# Side-chain requirements of a minibinder against ribosomal protein uL22

The target is the bacterial large ribosomal subunit protein uL22: MQSKAQAKWIRMSPRKVRRVVNEIRGKSCSEAVTILRFMPFSAAREVEKVLRSAMFNLINAEKAPISEDEANDLVVVEAYADQGPTLKRIQPRARGRAYPILKKSSHITVVVSDV

The starting design is a four-helix minibinder of 85 residues: SMLELIMQMLDANPNILEVIQMWIEEEIEGMDKEELADLKEFAGEKEEFFQEYHAGAPEEYKEILQQLIELLQKYMAYIQRLINQ

Predicted structure:
Amino acid sequence: MQSKAQAKWIRMSPRKVRRVVNEIRGKSCSEAVTILRFMPFSAAREVEKVLRSAMFNLINAEKAPISEDEANDLVVVEAYADQGPTLKRIQPRARGRAYPILKKSSHITVVVSDV
Amino acid sequence: SMLELIMQMLDANPNILEVIQMWIEEEIEGMDKEELADLKEFAGEKEEFFQEYHAGAPEEYKEILQQLIELLQKYMAYIQRLINQ
Repeated sequence: MQSKAQAKWIRMSPRKVRRVVNEIRGKSCSEAVTILRFMPFSAAREVEKVLRSAMFNLINAEKAPISEDEANDLVVVEAYADQGPTLKRIQPRARGRAYPILKKSSHITVVVSDV
Repeated sequence: SMLELIMQMLDANPNILEVIQMWIEEEIEGMDKEELADLKEFAGEKEEFFQEYHAGAPEEYKEILQQLIELLQKYMAYIQRLINQ
């Protein structure tokens, strides 16, 4: 059995998200939650939300729901970030040249499975 | 328990302070004031997390947990200075 969850348009660069998701790939869900709570990075908060959504989809399933203990034993089989839209903002400078500031975004995907 | 898992993570990662400091420095790069304010709030939540486990930790882990707490406190102060610019 398998569950996928996504969070789209997160105001974080994919580089920052990838450093977090790379630490949980291959871990059980219980280990992944602990790792994410240990990490002092805001990307970890967002990744934990996606991971818990994937777990809750199975716990709250109308057909063949699983227990929280069973969800904790699932494995994170996929965890990745895709680049979302990049917003350009102009920051004026007193010395004449304006320059763009790039505000990157990410789409976060987590897949949990019993294999 | 959560404390046991935290101790295992600390044992497995003897350079964790340096890794976290580098990650924090990368995280604040290019943030606007709204992003910095949210990051400061998050750092405060993590400080409370480590404070909770510091109190109950065996003596050999208290120093590293205290160093993590102090790193987060310095992080929050630095973020506040950036917000105030």

The site comprises a target helix bearing Thr34, Arg37 and Phe38, the following loop of Met39, Pro40 and Phe41, and the next helix, with Ser42 and Arg45. Further basic target residues, including Lys16, Arg19 and Lys103, border it. All structures and outcomes here are computational predictions, untested by experiment.

Each mutant is made from, and compared with, the best design so far, called the template. Residues belong to the binder unless assigned to the target.

## Helices 2 to 4 and the target loop

Trp23, in helix 2, rests against target Arg19 and Phe41. With W23Y, the modelled interaction is essentially unchanged, and the template is kept. Tyrosine reaches both partners, suggesting that a smaller aromatic ring suffices.

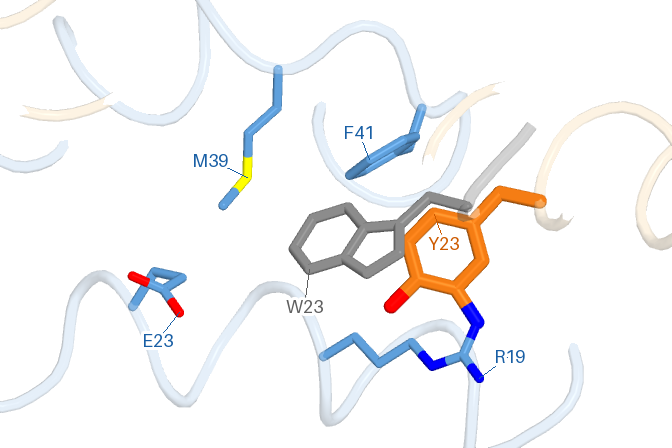
W23Y beside target Arg19 and Phe41, with the old side chain gray, the new one orange and target residues blue. Each close-up shows one of several predicted models, with close polar atoms joined by dashes; some don't hold up in repeat predictions, and the text doesn't count them.

K46I replaces a helix 3 lysine that hydrogen-bonds to the backbone of target Arg37 and lies against target Met39 and Pro40. The mutation is expected to reduce affinity greatly. No reliable binding pose emerges, plausibly because short, branched isoleucine cannot donate a side-chain hydrogen bond to the target's carbonyls.

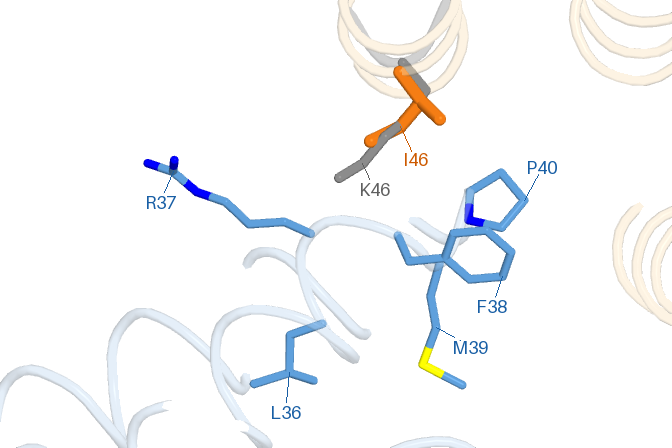
K46I superimposed on the template's pose, with target residues Leu36 to Pro40.

Tyr75, in helix 4, has no persistent contact with the target. Y75V leaves predicted affinity about the same and is not adopted. Valine makes no lasting contact either, and the loss of the contact between Ile16 and target Phe38 carries no evident cost.

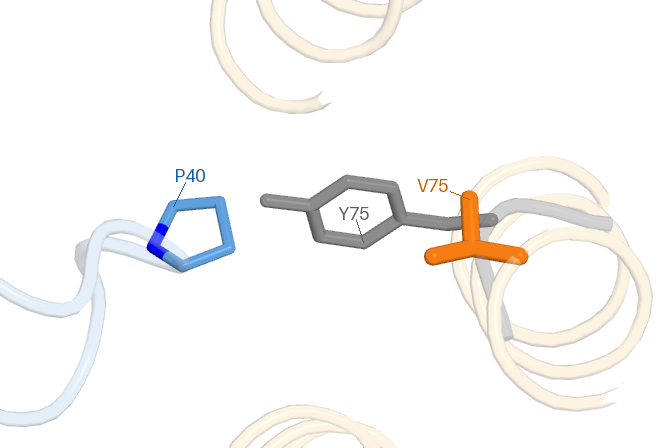
Y75V shown with target Pro40.

E27H alters a helix 2 glutamate that hydrogen-bonds to the side chain and backbone of target Ser42 and, through its own backbone, to target Lys16. The modelled interaction gets weaker. Histidine leans on target Arg19 and Phe41 instead, and Glu35 loses its salt bridge to target Lys103. Packing apparently does not compensate for the lost polar bonds.

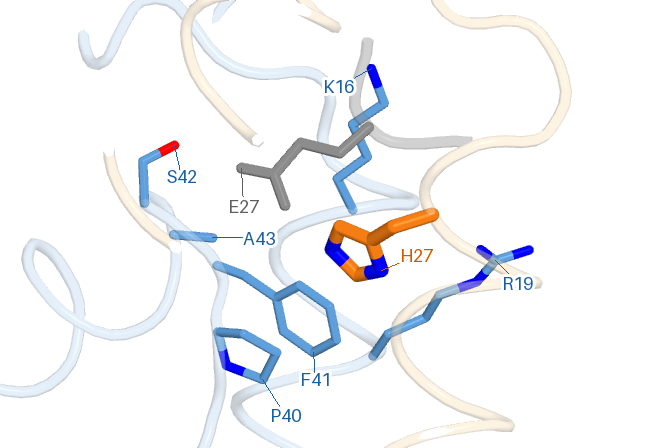
E27H among target Lys16, Arg19, Phe41 and Ser42.

Ile20, also in helix 2, touches target Pro40. I20Y is expected to enhance affinity, and this mutant becomes the template. Tyrosine keeps the proline contact and adds a hydrogen bond to the backbone of target Phe38. Either that bond or the fit of an aromatic ring against proline could explain the gain.

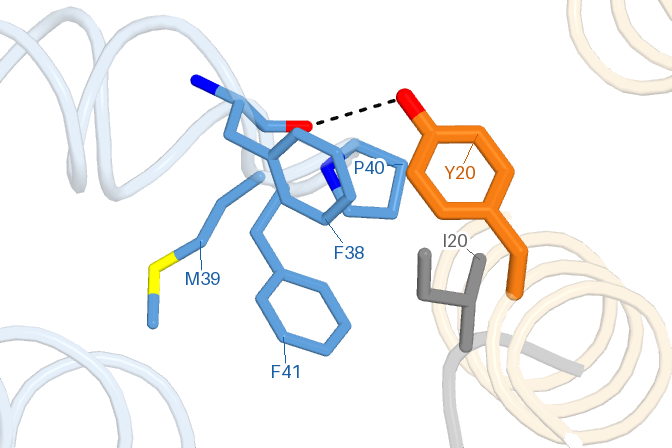
I20Y next to target Phe38 and Pro40.

## Helix 1 and the faces of helices 2 and 3

M2E, M9F and F42E together change Met2, which contacts target Thr34; Met9, which contacts target Ile35 and Phe38; and Phe42, which covers target Pro40, Phe41, Ser42 and Arg45 from helix 3. The result is a weaker modelled interaction. In helix 1, Glu2 retains target Thr34, while Phe9 keeps only target Phe38. Glu42 meets only target Ser42, with a hydrogen bond, and Asp38 loses its salt bridge to target Arg45. Thinner packing may be responsible, but no single mutation can be blamed.

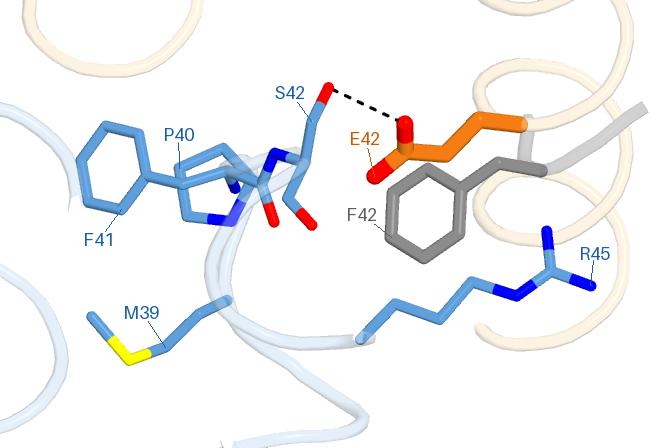
F42E with target Pro40, Phe41, Ser42 and Arg45.

M2Y, K46W and F49Q replace, respectively, the methionine on target Thr34, the lysine bonded to the backbone of target Arg37 and Met39, and a phenylalanine lying against target Arg37. Predicted affinity falls steeply, and the binder cannot be placed with confidence. Losing Lys46 is a plausible cause, given K46I, although the other mutations may contribute.

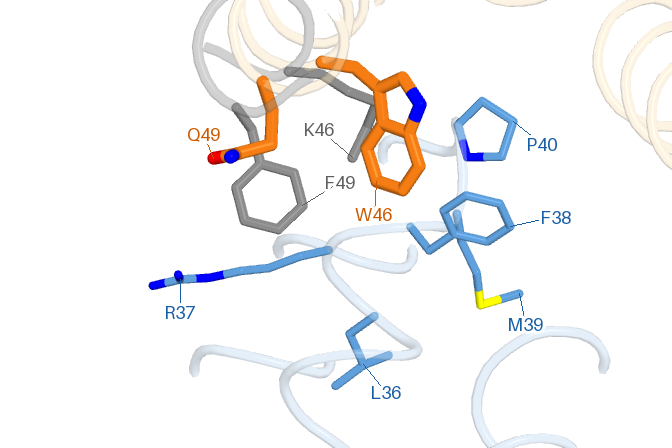
K46W and F49Q alongside target residues Leu36 to Pro40.

In the template, Glu27 touches target Phe41 and hydrogen-bonds to target Ser42. E27Y makes the modelled interaction much weaker. Tyrosine contacts target Lys16 and Phe41 and bonds to the backbone of target Ala43, but the serine bond is gone. A compact, negatively charged acceptor probably suits this basic neighbourhood better.

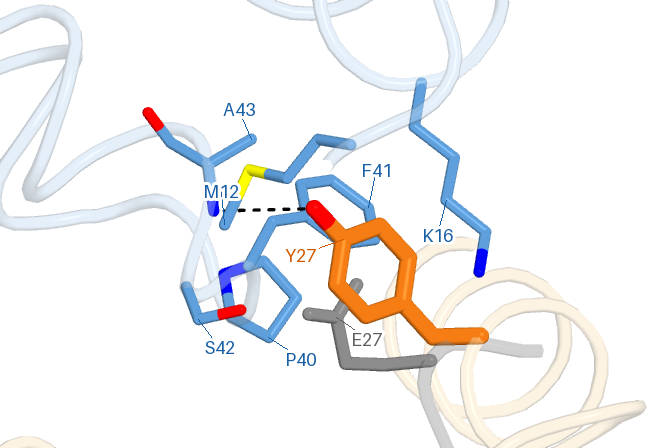
E27Y among target Lys16, Phe41, Ser42 and Ala43.

L5K, I16E and F42W alter Leu5, against target Glu31 and Thr34; Ile16, against target Phe38; and Phe42, over the target loop. The combination is expected to reduce affinity. Tryptophan keeps the phenylalanine's partners, but Lys5 only grazes target Glu31 and Glu16 has no stable contact. Placing charges at two packing positions seems the likelier cost, and new salt bridges to target Arg11 and Arg15 do not offset it.

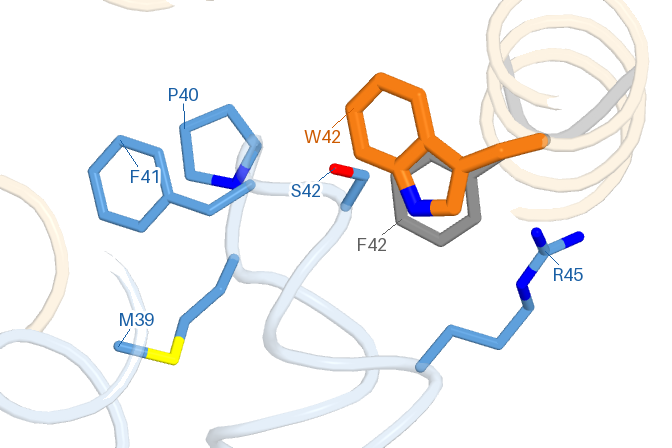
F42W beside target residues Met39 to Ser42 and Arg45.

Y20I, F42R and F50I remove the rings of Tyr20, on target Phe38 and Pro40; Phe42, on the target loop and target Arg45; and Phe50, on target Phe38. The modelled interaction gets far weaker, with no dependable pose. Reversing I20Y probably contributes, as might repulsion between Arg42 and target Arg45, but the effects cannot be separated.

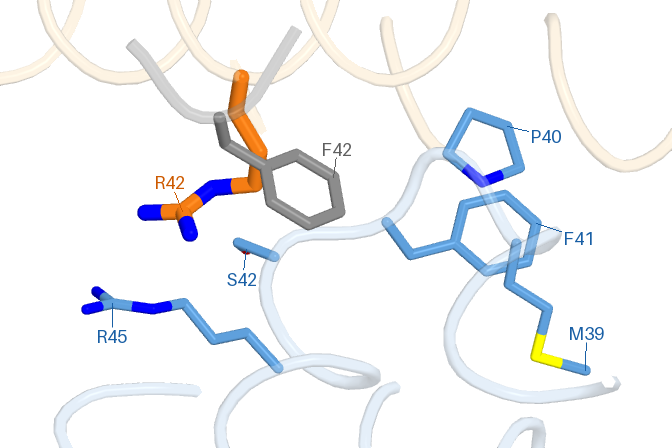
F42R shown with target Pro40, Phe41, Ser42 and Arg45.

I16F, E27I and K46N change the isoleucine on target Phe38, the glutamate bonded to target Ser42 and the lysine bonded to the target backbone. A large reduction in affinity is expected. The binder shifts, and helix 1 loses contacts with target Thr34 and Phe38. Phe16 finds no lasting partner, Ile27 touches only target Phe41, and Asn46 lies against target Phe38 and bonds to its backbone. Replacing both polar anchors may be what lets the pose move.

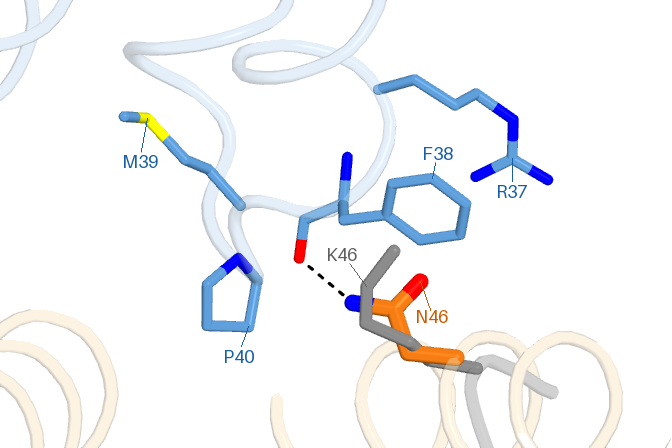
K46N with target residues Arg37 to Pro40, the old binder superimposed on the new pose.

## Around target Pro40 and Thr34

Leu39, in helix 3, only brushes target Ser42. With L39Y, the modelled interaction gets much stronger, and the mutation joins I20Y in the template. Tyrosine lies against target Pro40 and hydrogen-bonds to its backbone, while Asp32 loses a salt bridge to target Arg89. The longer side chain appears to bridge a gap, supplying packing and a polar bond together.

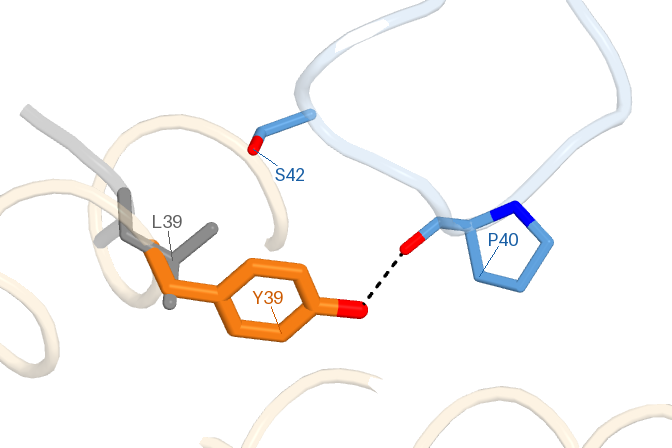
L39Y beside target Pro40 and Ser42.

M9Y, W23I and E26D affect Met9, on target Ile35 and Phe38; Trp23, now on target Pro40 and Phe41; and Glu26, paired with target Arg19. Together they are expected to reduce affinity. All three replacements keep those partners, so their direct contacts do not explain the result. Ile24 and Tyr39 stop packing against target Pro40, which may matter, although other contacts form.

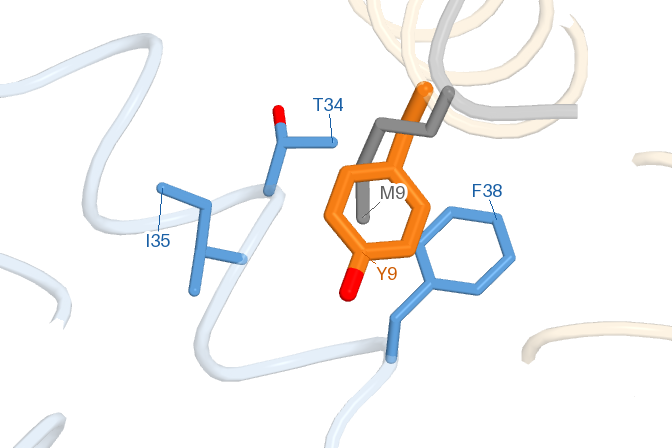
M9Y with target Thr34, Ile35 and Phe38.

M2E, this time alone, replaces the methionine against target Thr34. Predicted affinity holds steady, and the template retains Met2. Glutamate keeps that contact and adds a salt bridge to target Arg37, perhaps too exposed to water to contribute much. The earlier loss with M2E, M9F and F42E therefore more likely arises from the latter two.

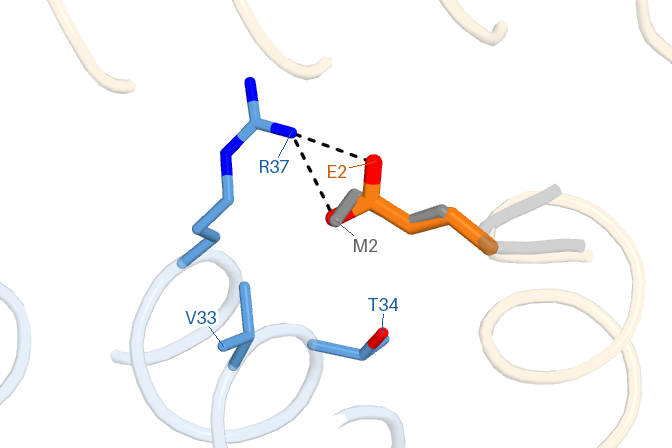
M2E near target Val33, Thr34 and Arg37.

Y20F, F42V and Y53L change Tyr20, which bonds to target Phe38 and rests on it and target Pro40; Phe42, which spans target Pro40 to Ser42 and Arg45; and Tyr53, which has no regular target partner. The modelled interaction gets stronger, and all three enter the template. Phe20 keeps the packing without the hydrogen bond, Val42 touches only target Ser42 and Arg45, and Leu53 remains outside the interface. Meanwhile Tyr39 gains target Phe41, and Ile6 gains target Thr34 and Phe38. A smaller residue at 42 may let the binder settle differently, but its share is not isolated.

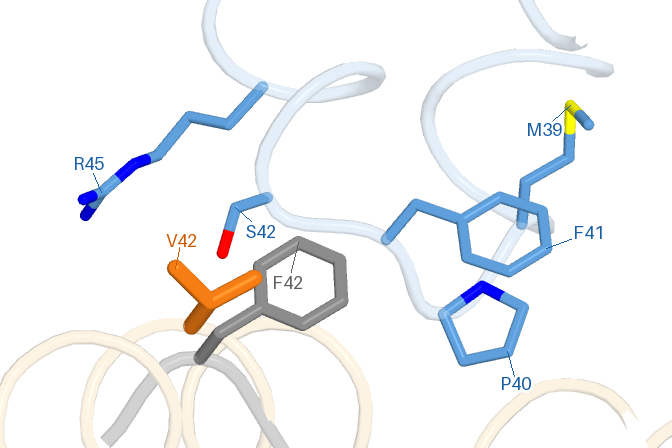
F42V with target Pro40, Phe41, Ser42 and Arg45.

## The charged rim and the target backbone

Asp32, in the loop between helices 2 and 3, makes only glancing contact with target Arg89 and Lys103. D32E has no appreciable effect on predicted affinity and is not carried forward. The longer glutamate forms salt bridges with both, but the cost of desolvating and ordering flexible side chains may cancel the benefit.

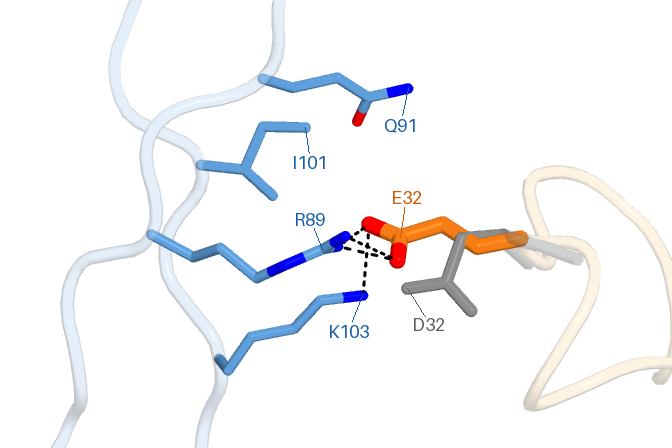
D32E beside target Arg89 and Lys103.

I6V, E27K and E34I replace Ile6, on target Thr34 and Phe38; Glu27, which now engages target Lys16, Arg19, Phe41 and Ser42; and Glu34, which has no consistent contact. The modelled interaction becomes far weaker. Val6 keeps only target Phe38, Lys27 disengages, Ile34 skims target Arg89, and Met2 and Leu5 leave target Thr34. Charge reversal beside basic target residues is a likely cause, consistent with the single mutations at position 27.

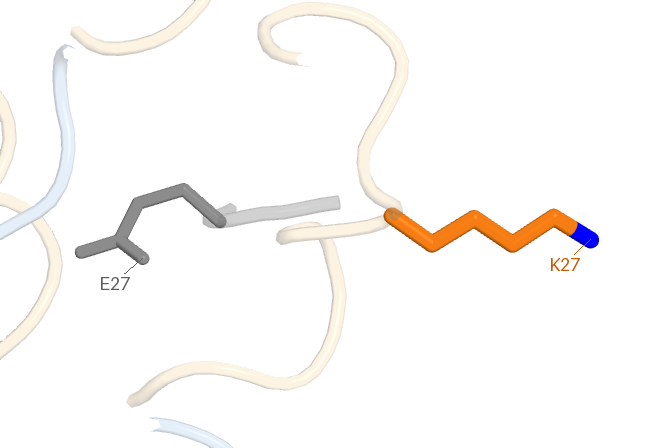
E27K with the old binder superimposed on the new pose, where no target residue is near enough to be drawn.

Lys46 now hydrogen-bonds to the backbone of target Leu36, Arg37 and Met39. K46R leaves the modelled interaction much as it is, so lysine stays. Arginine preserves those bonds, and Asp38 and Glu41 gain salt bridges to target Arg45. The position seems to need a long, positively charged donor, which either residue provides.

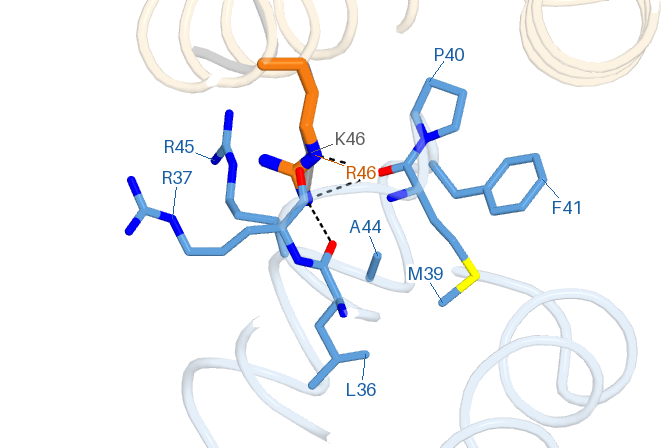
K46R with target Leu36, Arg37, Met39 and Arg45.

F20Y returns a hydroxyl to the ring lying on target Phe38 and Pro40. Expected affinity is about equal, and the template keeps Phe20. The hydrogen bond to the backbone of target Phe38 reappears, Trp23 gains contact with that residue, and Tyr39 loses target Phe41. The ring thus probably explains the benefit of I20Y, while the gain accompanying Y20F likely comes from F42V, Y53L or both.

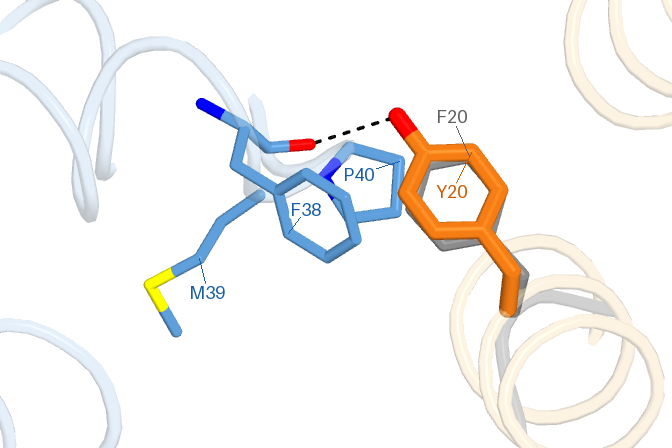
F20Y next to target Phe38, Met39 and Pro40.

## The interface as a whole

The best design carries I20F, L39Y, F42V and Y53L. Its interface is confidently predicted, and its modelled interaction is much stronger than that of the starting design.

Its sequence is: SMLELIMQMLDANPNILEVFQMWIEEEIEGMDKEELADYKEVAGEKEEFFQELHAGAPEEYKEILQQLIELLQKYMAYIQRLINQ

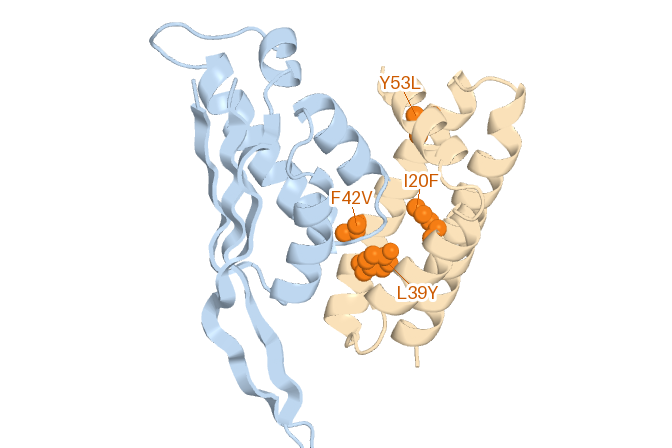
The whole final complex, with the target pale blue, the binder pale orange and side chains that differ from the start as orange spheres.

The predictions favor aromatic side chains around target Phe38, Pro40 and Phe41: phenylalanine or tyrosine at binder position 20, tryptophan or tyrosine at 23, and tyrosine at 39, where it also bonds to the loop backbone. Nonpolar residues at 5, 6, 9, 16, 49 and 50 cover the adjoining target helix, and valine is accommodated at 42, although these positions are varied only in combination.

They also favor two polar anchors: glutamate at 27, facing target Ser42 and Arg19, and lysine or arginine at 46, reaching the target backbone from Leu36 to Met39. Histidine or tyrosine at 27 and isoleucine at 46 are disfavored on their own, and combinations that put charge at 5, 16 or 42, or reverse it at 27, also lower predicted affinity. Extra salt bridges from positions 2 and 32 bring little, so the computed advantage lies in enclosing the target loop while keeping both anchors intact.